Scientist: How does an antibody grip a surface where arginines and a lysine lie near acidic loops, with small nonpolar patches between them? That is the problem posed by the UPF0235 protein DCQ77_11960 from Betaproteobacteria.

The target sequence is: MQFEPEQARILLYVQPGASSSEIVGLHDGALKLRVAAAAVDGKANTMVCHLIADAFALPRRCVKITVGAKSRRKTIIITPLDGEAAQKLEEMGKRYDKSS

The starting Fv is: VH: QVQLLQGGAGLLKPSETLSLTCAVYGGSFSDFDWSWIRQPPGKGLEWIGEIGGFGSTDYNPSLESRISISVDTSKNQVFLRVRFVTAADTAVYFCSGWKYDADTQEEIDIWGQGTMVTVSS VL: DIVMTQSPLSLPVTPGEPASISCRSSQSLLRKGGYTFLVWYLQKPGQAPHLLIYLASRRASGVPGRFSGSGSGTDFTLKISRVEVEDVGVYYCMQDLHFPDTFGQGTKLEIK

Modelled complex:
């Protein structure tokens, strides 16, 4: 019996050059991140993938930037998405959907 | 079908920089994560690091200060550099590509043929 | 780093007989309601490794049905229901849940 894998597509708004790296909320429907890295040499993208993988307790290789590698507005995929990661995504949506 | 061809120098002196190339043919370069793995003669495998199609990198902490992995997307090539080599860096070096295809629910795994690197003592 | 410990390290078998290889991780790979990020590779003589099993129990494309993977938490098993001559080589487990990726030391399967 084969189990169908899931994936999640997440829109991000990434603010590079911060003092620390963190998920901070929503920005115009996207998940807002601050990253402690310069925007232009790939380091910000590395920190984005690490920050998201850590938040979902997933292997780093499960998180890929698919759109907007050189933009503050990025799209990532998480694949394969399992039940634990899906629950974390739902909880994150509830937390930040109640805007500050 | 994606294929990997490896190139680069095979014999080095201590303190030199190892430079290896992995050329990717027949597929979508940016869809894969590209890894370097090494195998000392007669021994097991060691993960060196990897790079995503958009330049995100992860390096084995044991080697991080001496290595860099990069890509040239215009030529579909992956590179490994290891600075300040010693005899302990003698190994076969493999490049490998990985992706998970959500549509087919399959993990796709491809490997280059390996490059033997010898660092003289 | 997570230590992956394989046993046995050397496994002589007779063609047609079953084989079983154990892999133990120094930390749990368990996820609540989730996948187990455990991989098996085979390296045939003179070749690069190739994928056999991913997510602990899923066979890679083209891998014969005689191969199966099982286990969760810290204890994992690769089974070959009937060994064939082409199955000779070194089998490695690898975990990729806890950074950095780490391999077991390998199990060399040989024909008696």
């Amino acid at each position: 019996m084969q189990f169908e894998p899931e994936q999640a597509r997440i829109l991000l708004y990434v603010q590079p050059g911060a003092s620390s790296s963190e998920i901070v909320g929503l920005h115009d429907g996207a998940l807002k991140l601050r990253v402690a890295a310069a925007a232009v040499d790939g380091k910000a993208n590395t920190m984005v993938c690490h920050l998201i993988a850590d938040a979902f307790a997933l292997p780093r290789r499960c998180v890929k930037i698919t759109v907007g590698a050189k933009s503050r507005r990025k799209t990532i995929i998480i694949t394969p998405l399992d039940g634990e990661a899906a629950q974390k995504l739902e909880e994150m949506g509830k937390r930040y959907d109640k805007s500050s | 079908q994606v294929q990997l061809l490896q190139g680069g120098a095979g014999l080095l002196k201590p303190s030199e920089t190892l430079s290896l190339t992995c050329a990717v043919y027949g597929g979508s370069f940016s869809d894969f994560d590209w890894s370097w793995i090494r195998q000392p003669p007669g021994k097991g495998l060691e993960w060196i690091g990897e790079i995503g199609g958009f330049g995100s990198t992860d390096y084995n902490p044991s080697l991080e200060s001496r290595i860099s992995i990069s890509v040239d997307t215009s030529k579909n090539q992956v590179f490994l550099r290891v600075r300040f080599v010693t005899a302990a860096d003698t190994a076969v070096y493999f490049c490998s590509g990985w992706k998970y295809d959500a549509d087919t629910q399959e993990e796709i795994d491809i490997w280059g043929q390996g490059t033997m690197v010898t660092v003289s003592s | 780093d997570i230590v992956m410990t394989q046993s046995p390290l050397s496994l002589p078998v007779t063609p047609g007989e079953p084989a079983s290889i154990s892999c133990r991780s120094s930390q749990s790979l368990l996820r609540k309601g989730g996948y187990t990020f455990l991989v098996w590779y085979l390296q045939k003589p003179g070749q690069a490794p190739h994928l056999l099993i991913y997510l602990a129990s899923r066979r890679a494309s083209g891998v014969p049905g005689r191969f199966s993977g099982s286990g969760s938490g810290t204890d994992f098993t690769l089974k070959i229901s009937r060994v064939e001559v082409e199955d000779v080589g070194v089998y490695y487990c690898m975990q990729d849940l806890h950074f950095p990726d780490t391999f077991g030391q390998g199990t060399k399967l040989e024909i008696k």

Colleague: All structures and binding effects here are computed, not measured. Numbering is sequential along each chain. Antibody residues carry HC or LC, for heavy or light chain, and unprefixed residues are the target's. Each mutant is compared with the template, the best design so far.

Scientist: What does HC Gly53Ser in CDR-H2 do, together with LC Arg31His/Tyr35Phe in CDR-L1?

Colleague: Predicted binding is about the same. HC Ser53 finds no steady partner. LC His31 keeps a hydrogen bond to the Ala57 backbone and replaces the Asp82 salt bridge with a hydrogen bond. LC Phe35 loses a backbone bond to Asp82 but adds packing against Glu6 and Leu81.

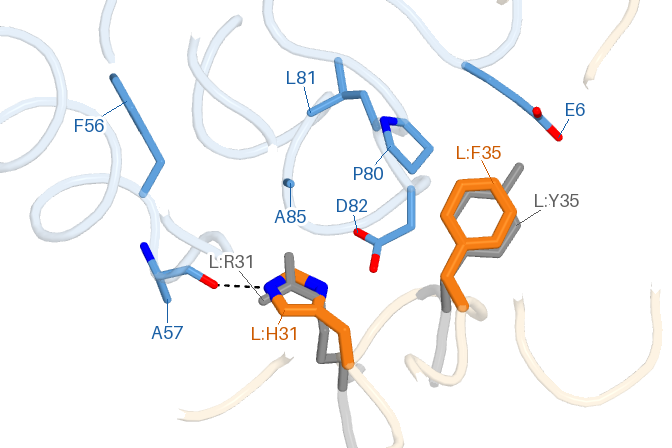
LC Arg31His/Tyr35Phe near Ala57, Pro80 and Asp82, with old side chains gray, new ones orange and target residues blue. Dashes in these pictures mark polar contacts in a single prediction; the description keeps to bonds found in a majority of the models.

Scientist: And LC Asp96Gln, in CDR-L3?

Colleague: It is predicted to bind more tightly and becomes the template. The aspartate forms a salt bridge with Arg61, whereas glutamine only packs against it. The contacts don't explain the gain, though a neutral amide may cost less to strip of water.

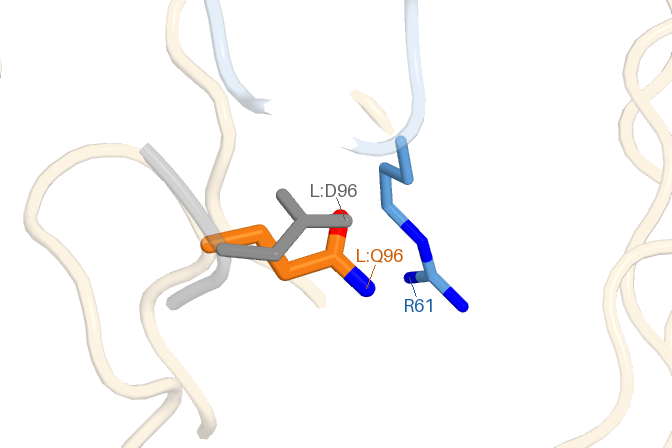
LC Asp96Gln beside Arg61.

Scientist: What about HC Asp33Ser/Phe54Trp, in CDR-H1 and CDR-H2, with LC Tyr35Arg?

Colleague: No real change is expected. HC Ser33, like the aspartate, only grazes Arg61 and Lys64. HC Trp54 gives up Thr66 but hydrogen-bonds to the Ile65 backbone. LC Arg35 adds a salt bridge to Glu6 and a bond to the Leu81 backbone, while LC Arg31 loses a salt bridge to Glu84.

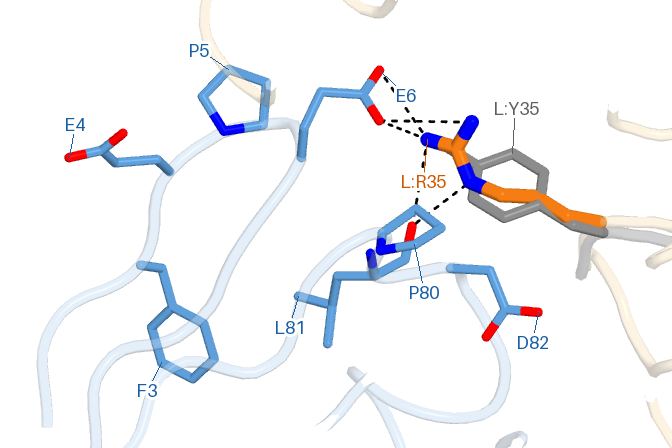
LC Tyr35Arg among Glu6, Pro80, Leu81 and Asp82.

Scientist: Suppose CDR-H2 takes HC Gly52Arg.

Colleague: That is expected to hurt. The glycine has no stable contact, while arginine reaches the Ala57 backbone, Leu58 and Pro59. But the antibody shifts, separating HC Thr57 from Thr46 and HC Asp58 from His50 and Arg60. The long side chain probably doesn't fit the original arrangement.

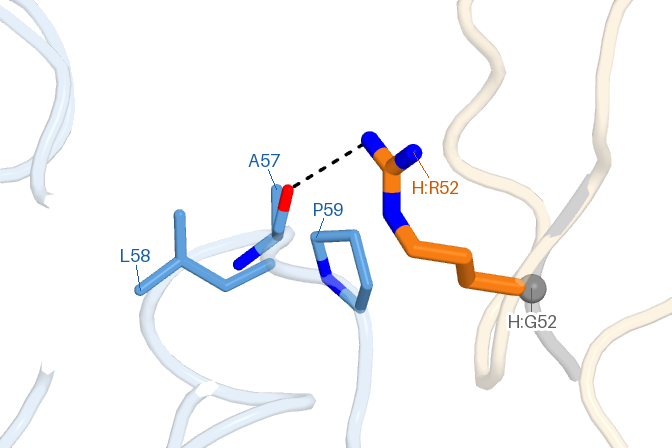
HC Gly52Arg near Ala57, Leu58 and Pro59, with the old binder overlaid on the new pose.

Scientist: How does HC Tyr100Trp fare, in CDR-H3?

Colleague: It is predicted to diminish binding. Tryptophan retains tyrosine's packing on Pro80 and adds packing and a hydrogen bond at Thr79, but the bridge from LC Arg31 to Glu84 disappears. The previous loss of that bridge came without a net penalty, so the larger ring's fit may also matter.

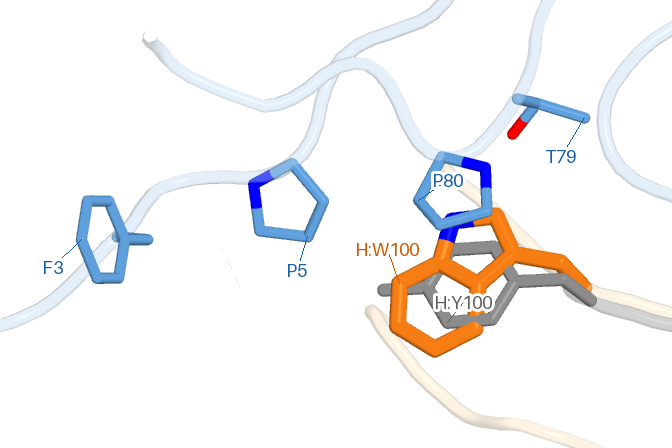
HC Tyr100Trp beside Thr79 and Pro80.

Scientist: What happens with LC Tyr35Lys?

Colleague: Modelled binding hardly moves. Lysine preserves tyrosine's contacts with Pro80 and Asp82, adding a Glu6 salt bridge and a bond to the Leu81 backbone. Those may only repay the cost of taking a charge out of water.

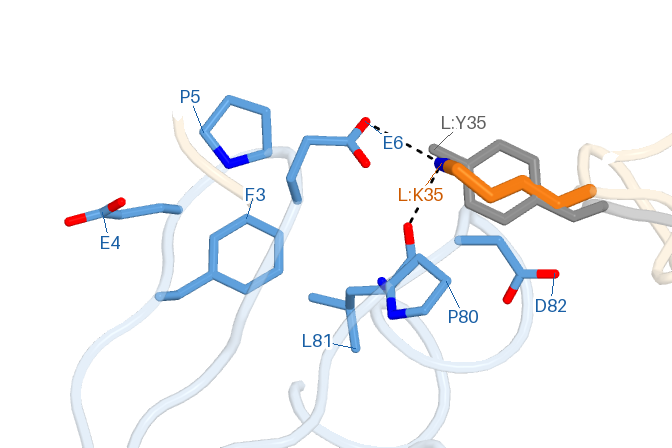
LC Tyr35Lys among Glu6, Pro80, Leu81 and Asp82.

Scientist: And removing a side chain, with HC Phe54Gly?

Colleague: This mutant is predicted to bind more tightly, so it is the new template. The ring's packing against Ile65, Thr66 and Ala69 goes. Instead the glycine backbone hydrogen-bonds to Asn45, and HC Ser56 rests against Cys49. Less bulk and more flexibility plausibly let CDR-H2 settle against the target helix.

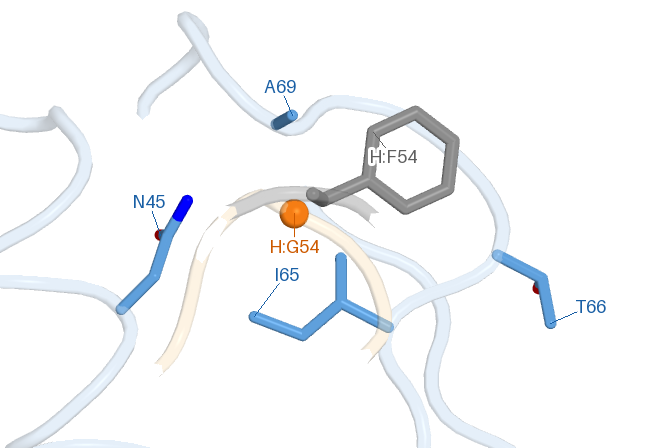
HC Phe54Gly near Asn45, Ile65, Thr66 and Ala69.

Scientist: What comes of HC Asp33Asn/Gly53Ser with LC Phe99Tyr, in CDR-L3?

Colleague: Together they are expected to help, and all three carry forward. Where contacts were marginal or absent, HC Asn33 packs against Arg61 and LC Tyr99 against Arg60. HC Ser53 lies against Lys64 and Ile65, hydrogen-bonding to the latter's backbone, as suits a small hydroxyl beside a strand. HC Asp31 also gains a Lys64 salt bridge. No single substitution can be credited.

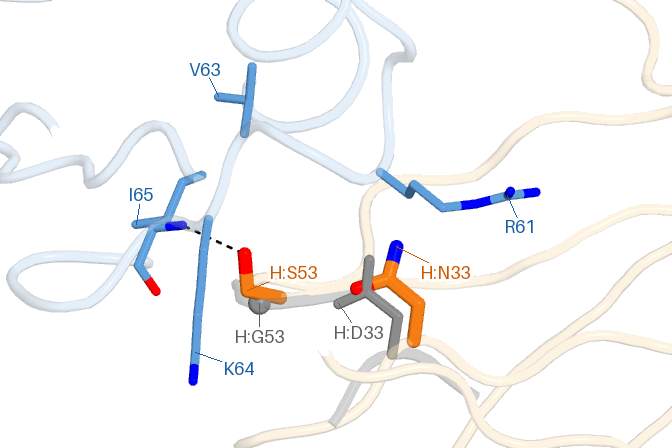
HC Asp33Asn/Gly53Ser beside Arg61, Lys64 and Ile65.

Scientist: What does LC Arg31His do alone?

Colleague: It is predicted to bind far more weakly. Here the arginine bridges both Asp82 and Glu84 and bonds to the Phe56 and Ala57 backbones. Histidine, shorter and mostly neutral, holds only Ala57 and Asp82, without salt bridges. Neighboring LC Lys32 and LC Gly33 lose backbone pairings too. The earlier combination may have tolerated histidine because arginine made fewer bonds in that template, or because the other substitutions compensated.

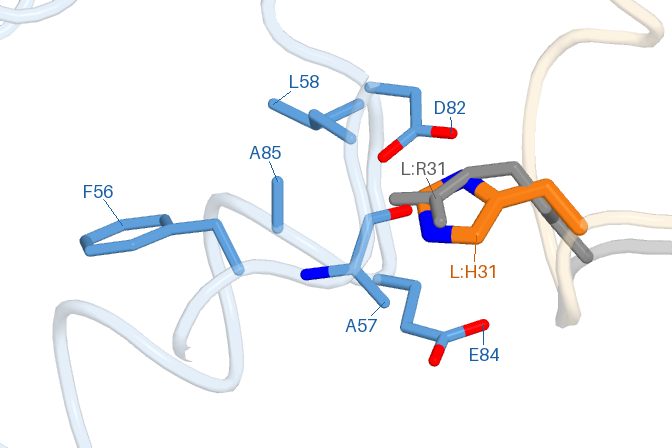
LC Arg31His near Phe56, Ala57, Asp82 and Glu84.

Scientist: And LC Tyr35Phe by itself?

Colleague: The prediction is essentially unchanged. Phenylalanine loses contact with Glu6, including a hydrogen bond, but keeps the Pro80 and Asp82 contacts. The hydroxyl appears dispensable.

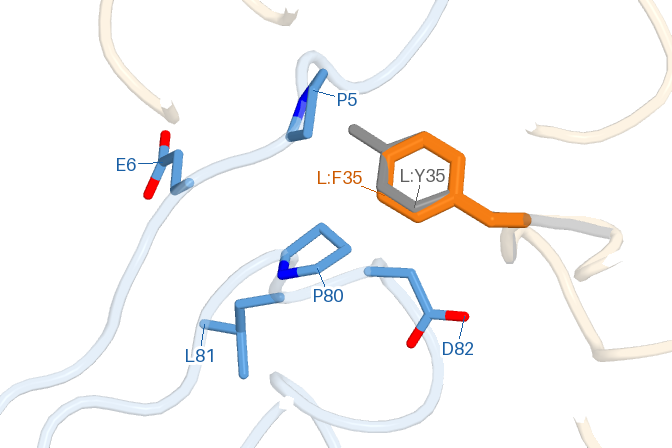
LC Tyr35Phe beside Glu6, Pro80 and Asp82.

Scientist: How about HC Ser56Ala, in CDR-H2, with LC Arg31His/Lys32Tyr?

Colleague: That is expected to hurt badly. HC Ala56 adds Thr46 to the Cys49 contact, but LC His31 retains only the Ala57 backbone bond. LC Tyr32 packs against Ala57 and switches its backbone pairing from Glu84 to Ala85. The antibody moves, losing packing at Gln7, Arg60 and Arg61. Losing the arginine could suffice, though the others may contribute.

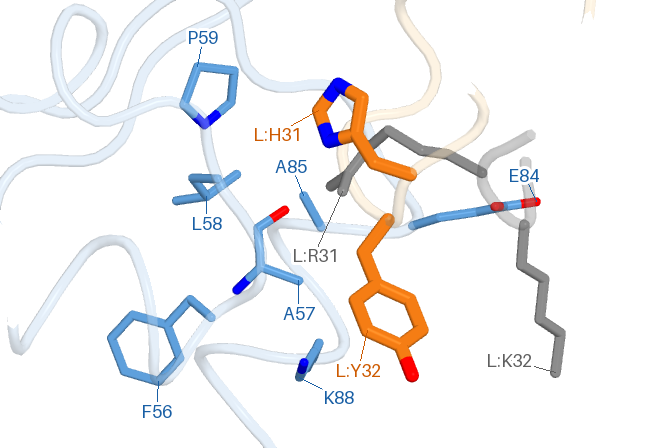
LC Arg31His/Lys32Tyr near Ala57, Glu84 and Ala85.

Scientist: What about LC Gly33Lys, in the same light-chain loop?

Colleague: Binding is predicted to stay level. Both residues pair with Gly83 backbone to backbone, an interaction that needs no side chain, and the lysine adds no steady contact.

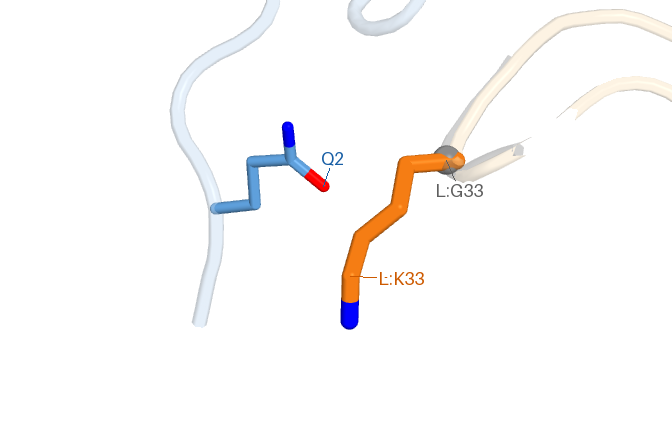
LC Gly33Lys with Gln2.

Scientist: What does HC Asp58Ala do in CDR-H2?

Colleague: It makes little predicted difference. Aspartate hydrogen-bonds to His50 and forms a salt bridge with Arg60, while alanine scarcely reaches either. Those bonds may be worth little more than the ones the same groups make with water.

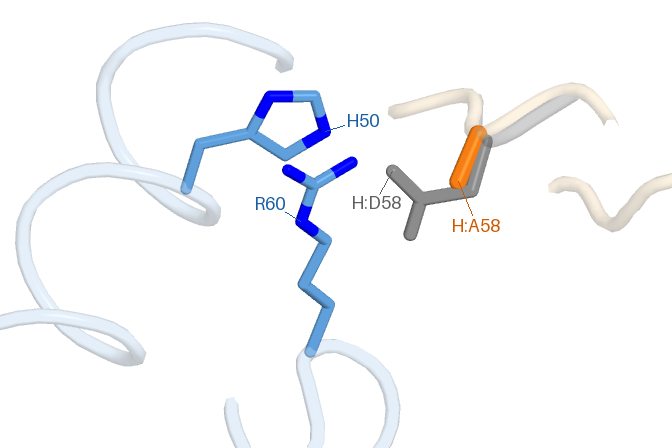
HC Asp58Ala beside His50 and Arg60.

Scientist: And LC Arg31His/Lys32Tyr/Tyr35Phe?

Colleague: This set is predicted to diminish binding. LC His31 lacks both salt bridges. LC Tyr32 abandons the Glu84 backbone bonds for contacts with Phe56, Ala57, Ala85 and Lys88, and LC Phe35 drops the Glu6 hydrogen bond while adding Leu81 packing. The extra aromatic contact apparently cannot fully replace the arginine's network.

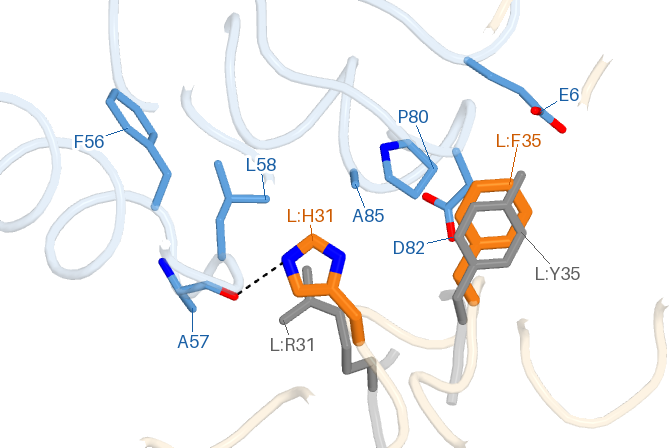
LC Arg31His/Tyr35Phe near Glu6, Ala57, Pro80 and Asp82.

Scientist: What follows from HC Ser30Arg/Asp58Lys with LC Asp101Tyr, across CDR-H1, CDR-H2 and CDR-L3?

Colleague: Much weaker binding is predicted. HC Arg30 loses serine's backbone bond to Lys64. HC Lys58 puts a positive charge beside Arg60, and LC Tyr101 trades an Arg61 salt bridge for packing. Every substitution makes the antibody more positive opposite a basic patch. Since alanine is tolerated at HC position 58, repulsion is a likelier cause than losing that aspartate, though the effects aren't separated.

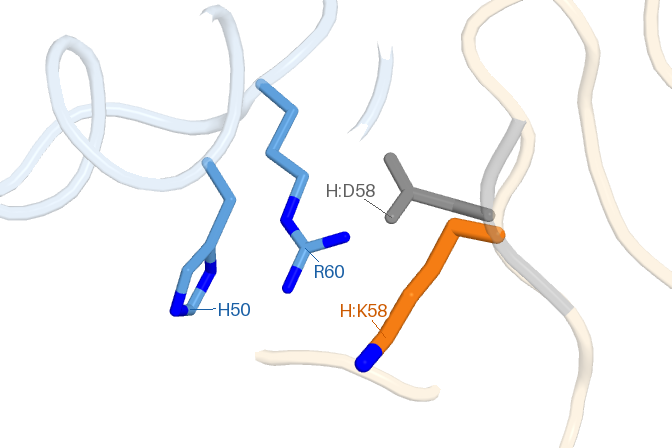
HC Asp58Lys beside His50 and Arg60.

Scientist: How does HC Gly54Ser/Gly55Ser with LC Tyr35Thr compare?

Colleague: It is expected to hurt. HC Ser54 keeps the Asn45 bond and adds packing on Ile65 and Ala69, while HC Ser55 stays peripheral. LC Thr35 holds Asp82 but loses Glu6 and Pro80, and the bridge from HC Asp31 to Lys64 breaks. Threonine may be too short, since every tolerated residue there reaches Pro80, but the serines could share the blame.

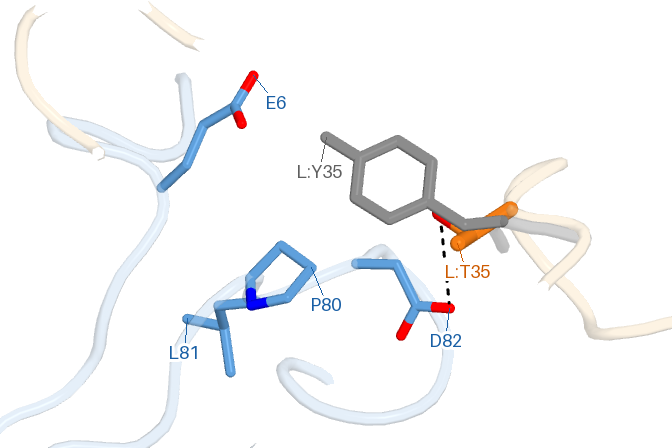
LC Tyr35Thr near Glu6, Pro80 and Asp82.

Scientist: And HC Ala102Tyr, in CDR-H3?

Colleague: The mutant is predicted to bind more weakly. Tyrosine keeps alanine's packing against Gln7 and hydrogen-bonds to Gln7 and Thr79. However, HC Tyr100 loses its bond to Glu6, HC Asp31 its bridge to Lys64, and HC Asn33 its packing on Arg61. Accommodating the ring seems to disturb the wider interface.

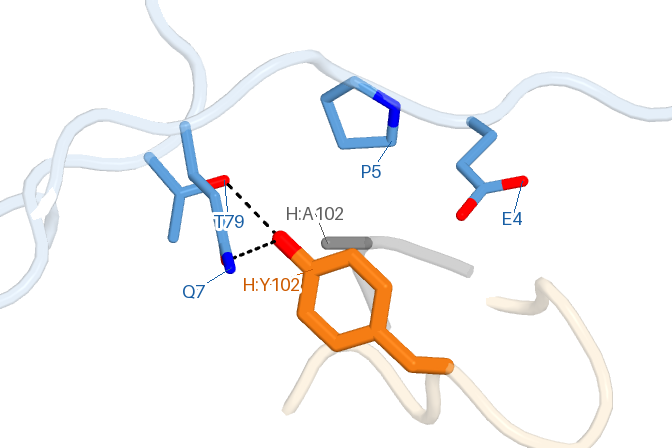
HC Ala102Tyr near Gln7 and Thr79, with the old binder overlaid on the new pose.

Scientist: What about HC Gly55Pro?

Colleague: It is expected neither to help nor to hurt. Glycine only brushes Gly42 and Thr46, and proline brushes those and Asn45. This spot in CDR-H2 seems to accept a rigid residue.

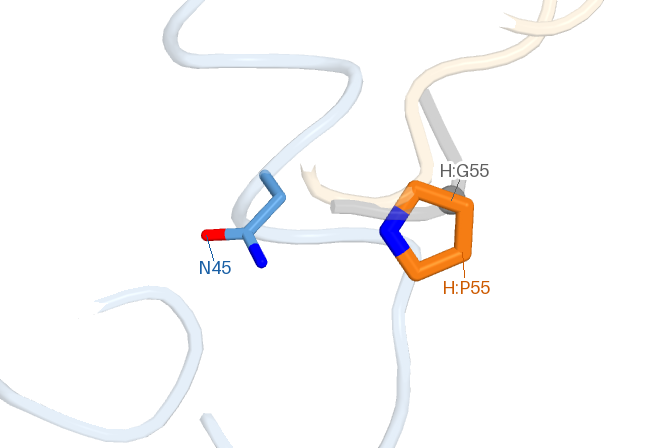
HC Gly55Pro beside Asn45.

Scientist: Which design comes out best overall?

Colleague: The one with HC Asp33Asn/Gly53Ser/Phe54Gly and LC Asp96Gln/Phe99Tyr. It is predicted to bind far more tightly than the start, with a confidently modelled interface.

Its sequence is: VH: QVQLLQGGAGLLKPSETLSLTCAVYGGSFSDFNWSWIRQPPGKGLEWIGEIGSGGSTDYNPSLESRISISVDTSKNQVFLRVRFVTAADTAVYFCSGWKYDADTQEEIDIWGQGTMVTVSS VL: DIVMTQSPLSLPVTPGEPASISCRSSQSLLRKGGYTFLVWYLQKPGQAPHLLIYLASRRASGVPGRFSGSGSGTDFTLKISRVEVEDVGVYYCMQQLHYPDTFGQGTKLEIK

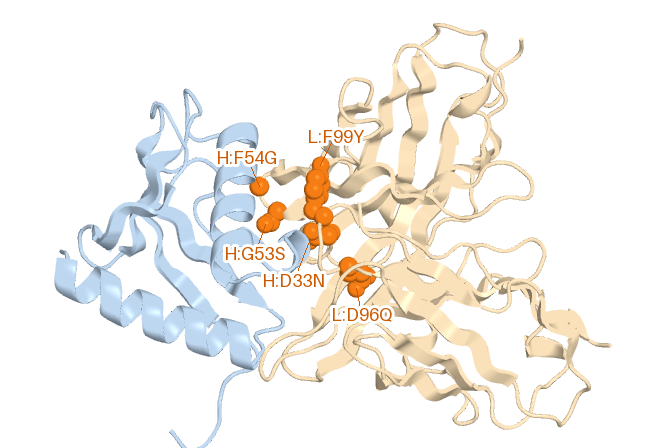
The final complex, with the target pale blue, the binder pale orange and side chains that differ from the start as orange spheres.

Scientist: So what does this target want from a binder?

Colleague: The predictions favor a long, positive side chain at LC Arg31, linking Asp82 and Glu84 to the Phe56 and Ala57 backbones. LC position 35 accepts an aromatic or long basic residue that reaches Pro80. Against the helix, they favor glycine at HC position 54, with HC Ser53, as part of a combination, bonding to the neighboring strand.

Around Arg60, Arg61 and Lys64, the favored design mixes neutral polar residues, HC Asn33, LC Gln96 and LC Tyr99, with acidic ones, HC Asp31, HC Glu50 and LC Asp101. Not every salt bridge pays, as HC position 58 and LC position 96 suggest.

The predictions argue against histidine at LC position 31 in this design, added positive charge facing the basic patch, and extra bulk at HC positions 52, 100 and 102, where new local contacts come with losses elsewhere.